The starting design is a nanobody that sits across several strands of the ASP external chaperone from Aeromonas sobria and along the loop that ends the target's sequence.

Target sequence: QESVTMDGKQYSTIEVNGQTYLIPDNGSKKRVARSLDSKVPQQTLRRGDVLMQGAASPELTVSGTLLVEADDASAKALATRHGLNFKQSSGGIALLEAKPGTDLNAIATKLKSEGVNVQIELSGAEQQPK

Starting design: QLQLVESGGGLVQPGGSLRLSCAASGFSPFNRYMAWVRQPHGKGLEYIAQIDIIRGEIYYSDSVKGRFTISRDNAKNTLYLQMNSLKPEDTAMYYCAKSLQGVIGNFDYKGQGTQVTVSS

Folding the sequences together gives this model.
């Protein structure tokens, strides 16, 4: 079980995009990654999950979208092959939406194994500039 | 090496215009937000404009809305701020900023700034 303690509170952690995040609801430490491997349970990462980079950091939400570096044709092929929804592309980055309940870390790992440059989209509680 | 380099500041009369540029280098194509922030002498930072460079969404503070325009060169990592109808209250150090996570007020990186002075 991966966890850290800050200010006397214990937080579960998860890796996303190669970085470690805190999970605000540390009472849910029993999350078990969807895996065919019977080794150490891996936390799943699903649309709507909330993360923080530190206890004082703003909350980030998993949007359910994967950002991939690909042209339109390649991105659409990836979407079809992995059961993802092609949304749009801009500047060599395509947005591929995963179905609800999909383990986004598992999909990202699979895409990386195919040589795809990918990141899981995290969205903040957005404040517009005044 | 990650860099943000602002340019285009200077002295201008009230009612005038300036165009600021920010050259970005070394950042991942996945870096999501670029912003302009300003700091009047002896005061705190004020966010004035932000663009989501992936989704294309643009935000302005009320203090500059209608007078300033943020834009980005689609082929380059260059951010612009067109500043029209300048007022003495716009006098400040202007910084270009990048944020990976899109949270206003949390920079991953900020440049050294370019001074804008609006005075007669």
């Amino acid at each position: 079980q991966e966890s850290v303690t800050m200010d006397g509170k214990q937080y579960s952690t998860i890796e996303v995009n190669g970085q470690t995040y805190l999970i605000p609801d540390n009472g849910s430490k029993k999350r078990v990654a969807r895996s065919l491997d019977s080794k150490v349970p891996q936390q799943t990462l699903r649309r709507g999950d909330v993360l923080m980079q530190g206890a004082a950091s703003p909350e980030l939400t998993v949007s359910g979208t994967l950002l991939v570096e690909a042209d339109d044709a390649s991105a659409k092929a990836l979407a079809t092959r992995h059961g993802l929804n092609f949304k749009q592309s801009s500047g060599g980055i395509a947005l591929l939406e995963a179905k609800p309940g999909t383990d986004l870390n598992a999909i990202a790992t699979k895409l990386k194994s195919e040589g795809v440059n990918v990141q899981i989209e995290l969205s903040g509680a957005e404040q517009q500039p005044k | 090496q990650l860099q943000l380099v602002e340019s285009g500041g200077g002295l201008v009369q009230p009612g005038g215009s300036l165009r600021l540029s920010c050259a970005a280098s070394g950042f991942s194509p996945f870096n999501r937000y670029m912003a302009w922030v300003r700091q009047p002498h002896g005061k705190g930072l004020e966010y004035i404009a932000q663009i989501d460079i992936i989704r294309g969404e643009i935000y302005y503070s009320d203090s500059v809305k209608g007078r300033f325009t943020i834009s980005r060169d689609n082929a380059k990592n260059t951010l612009y701020l067109q500043m029209n109808s300048l007022k003495p209250e716009d006098t400040a150090m202007y910084y270009c900023a990048k944020s990976l996570q899109g949270v206003i007020g949390n920079f991953d990186y900020k440049g050294q700034g370019t001074q804008v002075t609006v005075s007669s």

All structures and binding outcomes here are computer predictions, not measurements. Residues are numbered sequentially along each chain, not by an antibody scheme.

In the binder's first recognition loop, CDR1, Phe30 lies on a largely hydrophobic patch formed by target Leu67, Val68, Ile93, Asn117, Val118 and Gln119. In CDR2, Ile54 covers target Ile93 and Leu95, while binder Arg32 and Arg55 form salt bridges with target Glu121. In CDR3, Gln101 rests on target Leu60. Binder Tyr47, Tyr59 and Ile104 line the target's tail from Gln127 to Pro129.

Step 1, p.Phe30Ile/p.Gln101Leu/p.Ile104Asn, is predicted to weaken binding. Ile30 keeps the ring's neighbours, Leu101 reaches beyond target Leu60 to Tyr21, Gln53 and Leu122, and Asn104 loses target Pro129. The pose shifts, taking binder Arg55 off target Leu95. The lost nonpolar packing may outweigh the gains, but no single mutation can be blamed.

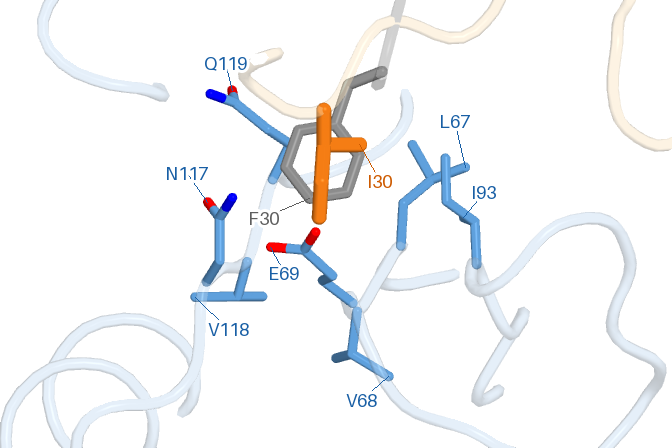
The p.Phe30Ile site, with the old side chain in gray, the new one in orange and target residues, including Leu67 and Ile93, in blue. Here and below, any dashes link polar atoms that lie close in one sampled model; the text goes by what most predictions agree on, which may be fewer bonds.

Step 2, p.Ile53Thr/p.Gln101Trp, leaves predicted binding about the same. Binder position 53 only grazes target Ser90 with either side chain. Trp101 spreads over target Tyr21, Leu60 and Leu122 and makes a backbone hydrogen bond with Gly124, but the shifted binder loses packing at its Pro29 and Tyr59, which may cancel any benefit.

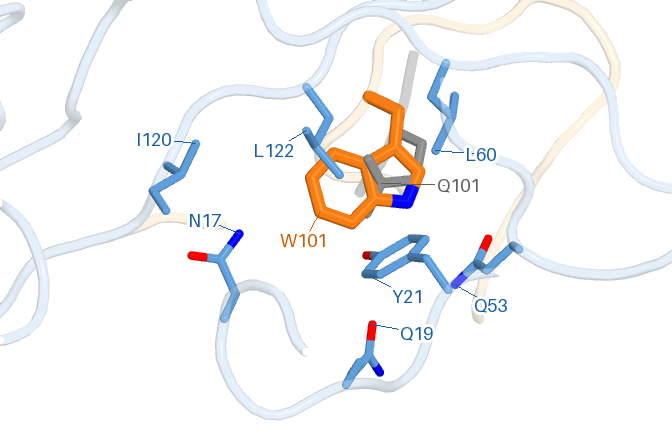
The p.Gln101Trp mutation beside target Tyr21, Leu60 and Leu122.

In step 3, p.Ile54Trp ranks lower. Isoleucine fits against target Ile93 and Leu95, whereas the tryptophan variant cannot be placed reliably. The rigid indole may be too bulky for this strand surface.

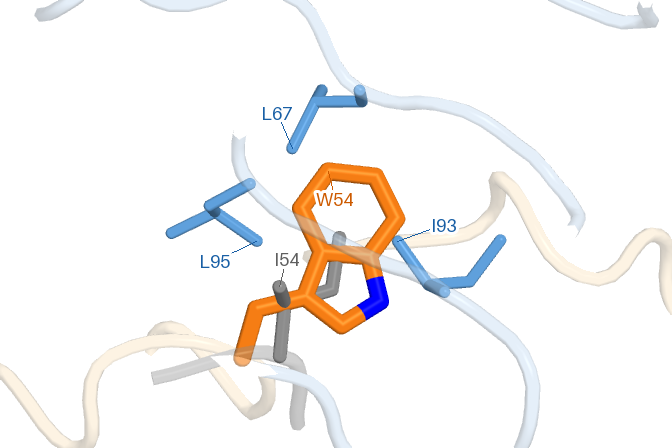
The p.Ile54Trp mutation with target Leu67, Ile93 and Leu95.

With step 4, p.Ile54Val/p.Tyr59Ser/p.Gln101Arg, predicted binding is far weaker. The replaced residues touch separate parts of the target: Ile93 and Leu95, Gln128 and Pro129, and Leu60. Disturbing them all together may be too much, though no dependable pose shows which change matters.

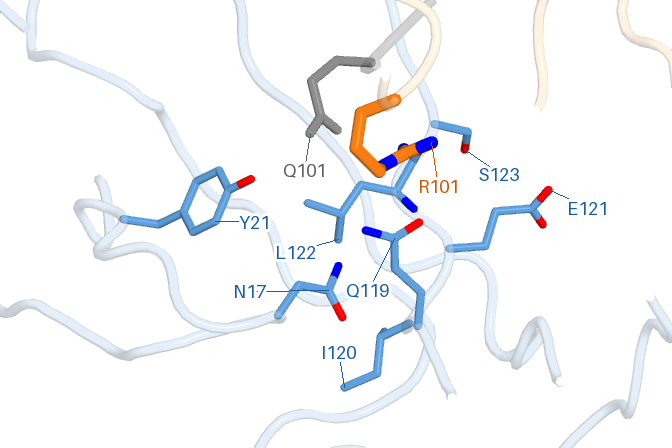
The p.Gln101Arg site with target Tyr21, Glu121 and Leu122.

Step 5, p.Ile54Val/p.Gly102Asn/p.Ile104Arg, improves predicted binding and replaces the start as the working design. Val54 still covers target Ile93 and Leu95, and Asn102 brushes target Gln119 and Leu122 where glycine had no stable contact. Arg104 trades packing on target Gln127 and Pro129 for a salt bridge with Glu126. That charge pairing is a plausible contributor, although it is not tested alone.

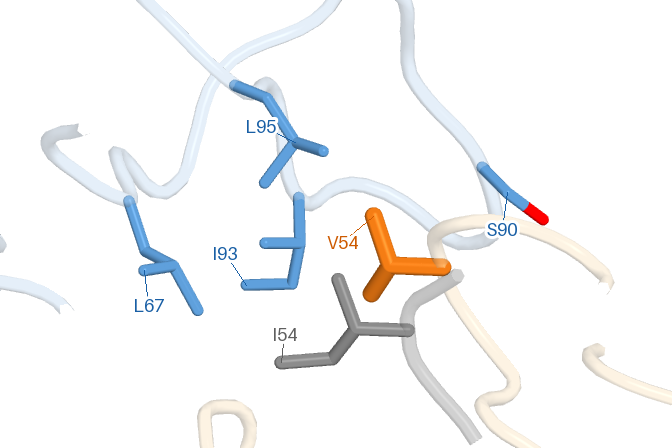
The p.Ile54Val mutation facing target Ile93 and Leu95.

Step 6, p.Phe30Glu/p.Val54Gln/p.Arg55His, greatly reduces predicted binding, and the pose is uncertain. The mutations put a charge and an amide where the binder covered target Leu67, Ile93 and Leu95, and remove an arginine paired with target Glu121. Each looks chemically unfavourable, but their effects cannot be separated.

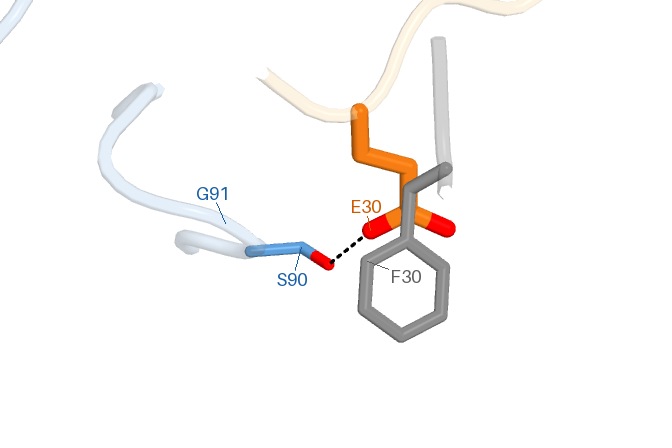
The p.Phe30Glu site near target Ser90 and Gly91, with the old binder laid onto the new pose.

After step 7, p.Val54Ile, predicted binding is essentially unchanged. Both side chains cover target Ile93 and Leu95, and Ile54 adds a backbone hydrogen bond to target Gln88 without evident benefit. Valine stays, and the gain in step 5 appears to come from its CDR3 mutations.

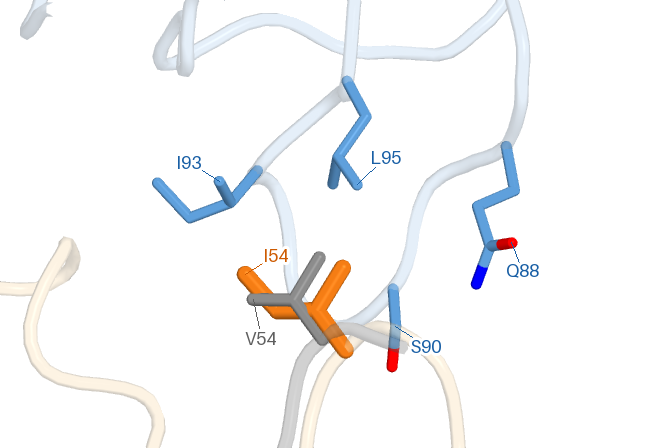
The p.Val54Ile mutation among target Gln88, Ile93 and Leu95.

Step 8, p.Val54Met, is predicted to strengthen binding and is carried forward. Methionine keeps valine's contacts, extends to target Ser89 and Ser90, and hydrogen-bonds through its backbone to Gln88. Its flexible chain probably follows this surface better than tryptophan can. Binder Arg32 also leaves target Glu121 for the backbone of Ser90, while binder Tyr33 gains a hydrogen bond to that glutamate.

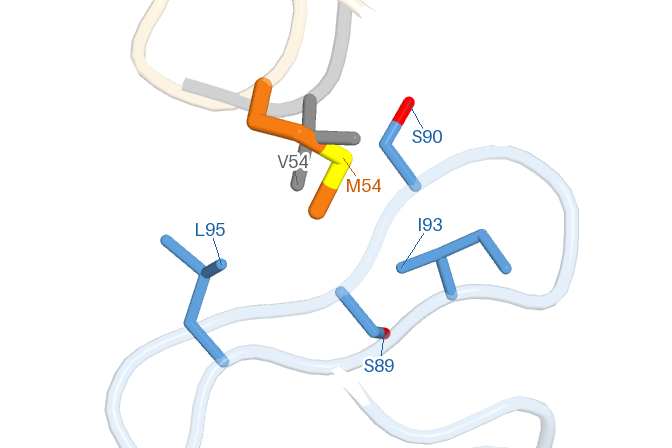
The p.Val54Met mutation with target Ser89, Ser90, Ile93 and Leu95.

In step 9, p.Asn106Arg ranks far lower. Asparagine at this CDR3 position only skims the target, whereas arginine forms a salt bridge with target Glu126 and hydrogen bonds to Gln53 and the Pro58 backbone. Binder Tyr33 loses target Glu121 and binder Val103 loses target Leu122, but the contacts do not explain so large a drop.

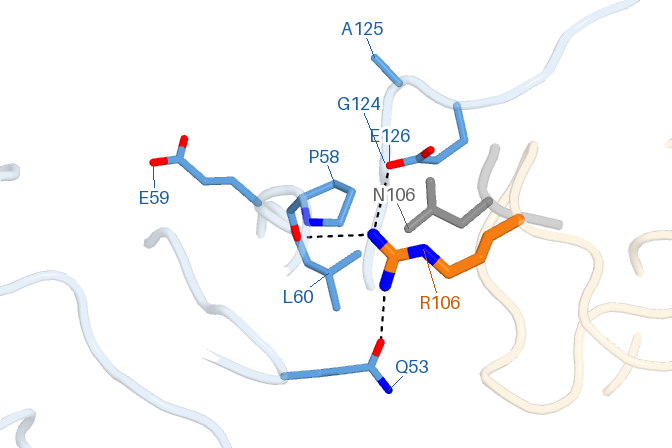
The p.Asn106Arg site with target Gln53, Pro58, Leu60 and Glu126.

Step 10, p.Phe30Ser, makes predicted binding much weaker. The phenyl ring spans the target strands carrying Leu67, Ile93 and Val118, and without it no reliable pose emerges. A small polar side chain presumably leaves this patch uncovered, which suggests that Phe30 is an anchor.

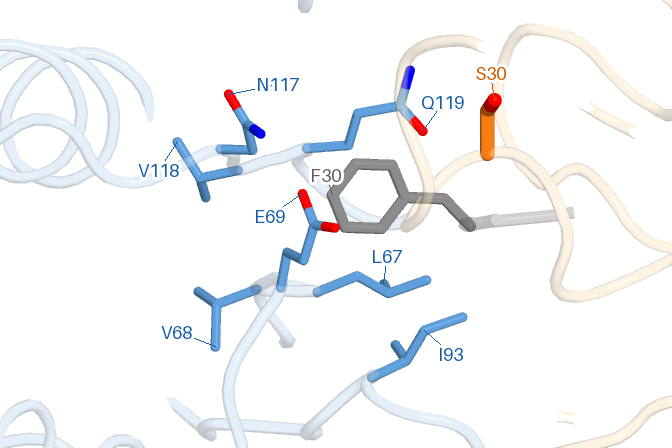
The p.Phe30Ser mutation with target Leu67, Ile93 and Val118.

Step 11, p.Val103Phe/p.Gly105Gln/p.Asn106Val, sharply reduces predicted binding. Val103 nestles against target Leu60, Leu122 and Ser123, but Phe103 finds no lasting partner. In the shifted pose, Gln105 and Val106 lie along target Ala125 to Gln127. The added bulk may keep CDR3 from seating as before.

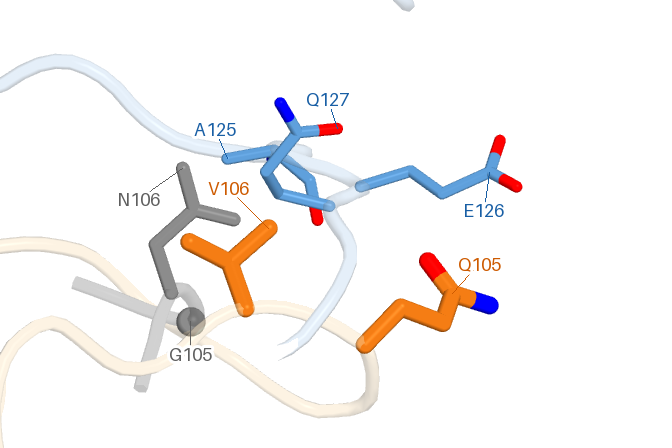
The p.Gly105Gln/p.Asn106Val pair by target Ala125, Glu126 and Gln127, with the old binder laid onto the new pose.

With p.Phe30Val in step 12, predicted binding is weaker. As the binder shifts, valine touches target Glu69, Gly92 and Ile93 but gives up Leu67, Val68 and Asn117 to Gln119. Hydrophobic character alone seems insufficient without the ring's reach.

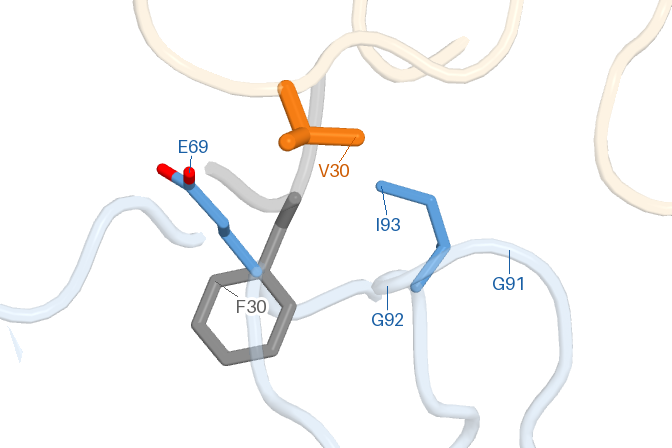
The p.Phe30Val site by target Glu69, Gly92 and Ile93, with the old binder laid onto the new pose.

Step 13, p.Ser28Asn/p.Gly105Tyr, ranks below the working design. Asn28 gains a hydrogen bond to target Gln119 where serine had no regular partner, and Tyr105 leans on target Glu126, which glycine only brushed. However, binder Met54 loses target Ser89 and Ser90, and binder Tyr47 loses target Gln127, so the local gains may come at the expense of fit elsewhere.

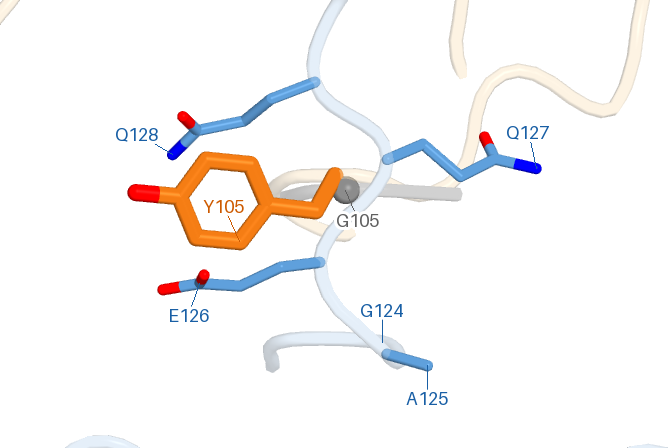
The p.Gly105Tyr mutation alongside target Gly124 to Gln128.

For step 14, p.Arg32Ile/p.Met54Val, predicted binding is stronger, and both mutations enter the working design. Ile32 rests on target Leu67, replacing arginine's contacts with Ile93 and the Ser90 and Gly91 backbone. Val54 keeps methionine's partners except target Ser90, and the pose shifts so that binder Asn102 hydrogen-bonds to target Glu121. This design differs from the lower-ranked one of step 5 only at position 32, so the credit goes to isoleucine, probably for extending the nonpolar surface beside Phe30.

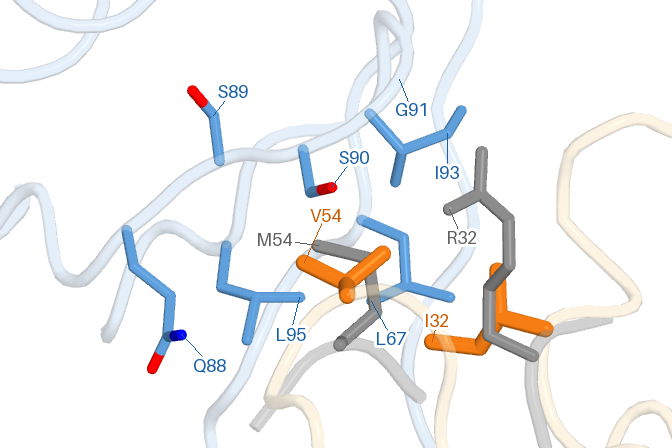
The p.Arg32Ile/p.Met54Val pair with target Leu67, Ser90, Ile93 and Leu95.

Step 15, p.Val54Ile/p.Gln101Asn, is predicted to weaken binding. Ile54 adds contact with target Ser90, but the shorter Asn101 leaves target Leu60 and scarcely reaches Gln19 and Gln53. Binder Leu45 and Tyr47 also slip off target Pro129. Since isoleucine was neutral in step 7, position 101 is the likelier cause, though the background differs.

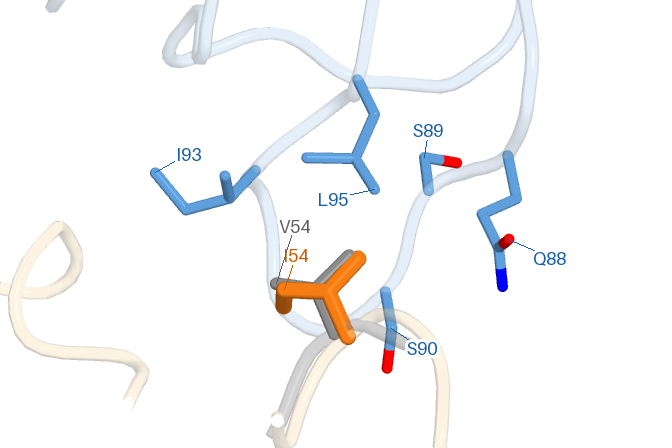
The p.Val54Ile mutation beside target Ser89, Ser90, Ile93 and Leu95.

In step 16, p.Pro29His/p.Tyr33His/p.Gln101Leu reduces predicted binding. His29 stays on target Ile93 and turns proline's packing against Glu69 into a hydrogen bond, while Leu101 moves from target Leu60 to Gln53. His33 lacks tyrosine's hydrogen bond to target Glu121, and binder Asn102 loses its own. Poorer engagement of that glutamate may contribute.

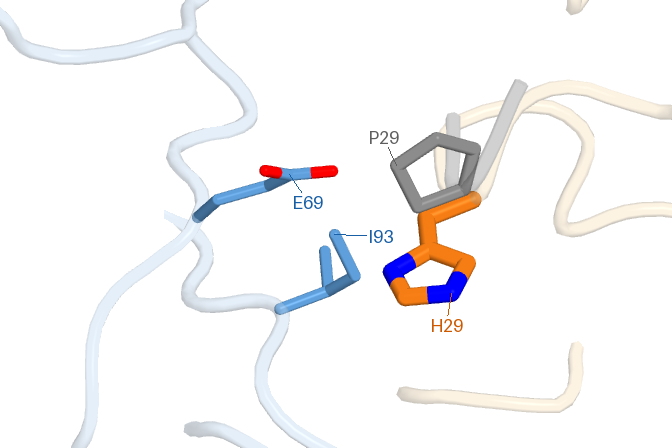
The p.Pro29His site with target Glu69 and Ile93.

Step 17, p.Asn31Asp/p.Gln101Asn/p.Asn106Leu, ranks about level with the working design and is not kept. Binder position 31 has no persistent contact either way, and Leu106 only grazes target Gln127, where asparagine packed. Asn101 again leaves target Leu60 but here hydrogen-bonds to Gln19 and Gln53, which may compensate.

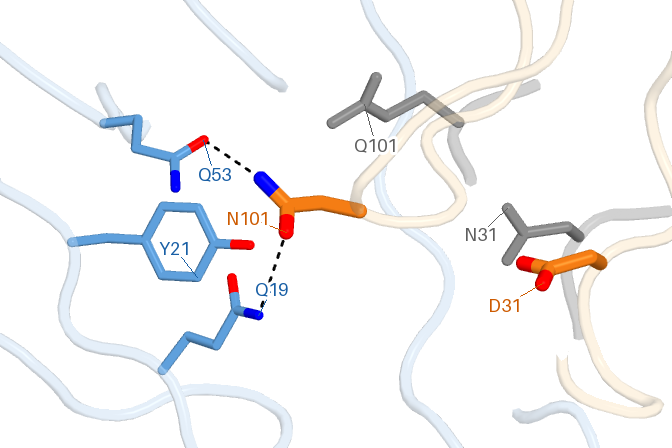
The p.Asn31Asp/p.Gln101Asn pair with target Gln19, Tyr21 and Gln53, the old binder laid onto the new pose.

Step 18, p.Asn102Tyr, has little effect on predicted binding, so asparagine stays. Tyrosine gives up hydrogen bonds to target Glu121 and Gly124, keeps the backbone pairing with Leu122, and lies against Asn17 and Gln119. The new packing appears to balance the lost polar contacts.

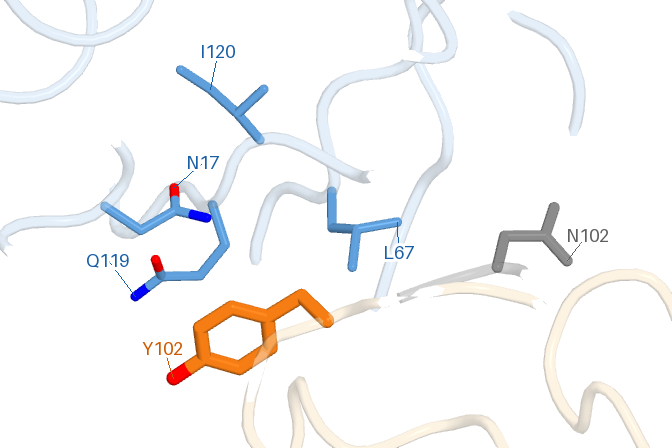
The p.Asn102Tyr mutation near target Asn17 and Gln119.

Step 19, p.Gln101Thr/p.Val103Gln, gives weaker predicted binding. Thr101 keeps target Leu60 and adds Leu122, while Gln103 turns from target Ser123 and Gln127 toward Leu60 and the Glu59 backbone. Binder Leu45 and Tyr47 lose target Pro129, but that also happens without penalty in steps 17 and 18, so the contacts offer no clear explanation.

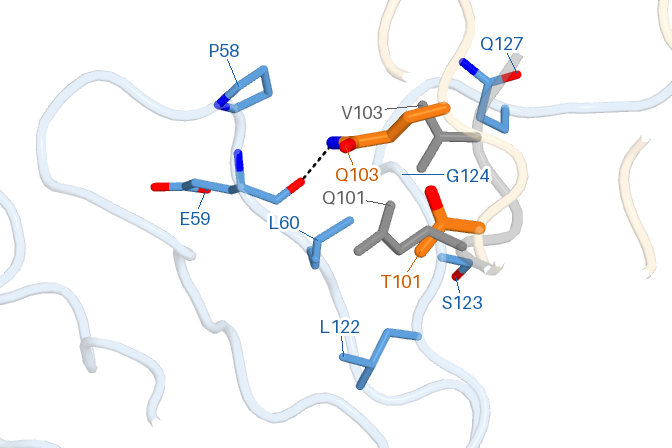
The p.Gln101Thr/p.Val103Gln pair among target Glu59, Leu60, Leu122 and Ser123.

The best design of the series is that of step 14, which carries p.Arg32Ile/p.Ile54Val/p.Gly102Asn/p.Ile104Arg relative to the start. Its predicted binding is far stronger than the start's, and its interface is modelled with confidence.

Final design: QLQLVESGGGLVQPGGSLRLSCAASGFSPFNIYMAWVRQPHGKGLEYIAQIDIVRGEIYYSDSVKGRFTISRDNAKNTLYLQMNSLKPEDTAMYYCAKSLQNVRGNFDYKGQGTQVTVSS

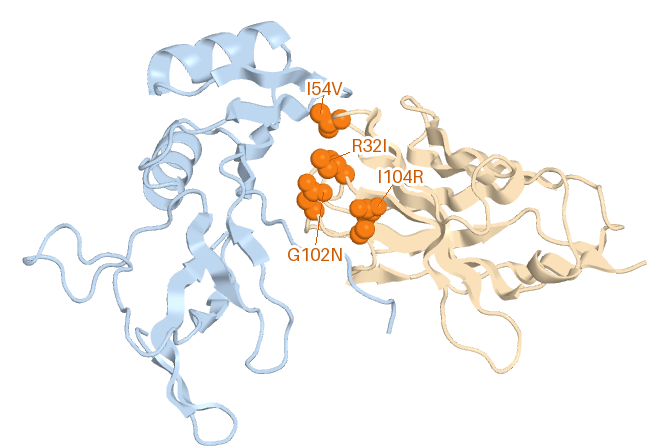
The final complex, with the target in pale blue, the binder in pale orange and side chains that differ from the start as orange spheres.

The predictions favour a binder that covers the target's strands with nonpolar side chains and meets its tail with hydrogen bonds and complementary charge. On the strands, that means phenylalanine at binder position 30, isoleucine at 32 against target Leu67, and valine, isoleucine or methionine at 54 over target Ile93 and Leu95. Methionine outranks valine alongside Arg32 but is untested with Ile32.

Along the tail, the favoured design surrounds target Glu121 with binder Tyr33, Arg55 and Asn102, pairs binder Arg104 with target Glu126, and joins the CDR3 backbone to target Leu122, Gly124 and Gln127. Binder position 102 also accepts tyrosine, and 101 tolerates some variation. The predictions argue against small or polar residues at 30, tryptophan at 54 and arginine at 106. Variants that enlarge Val103 or Gly105 also rank lower, though these are only tested alongside other mutations. Extra contacts alone are a poor guide here, since several variants gain them and still rank lower.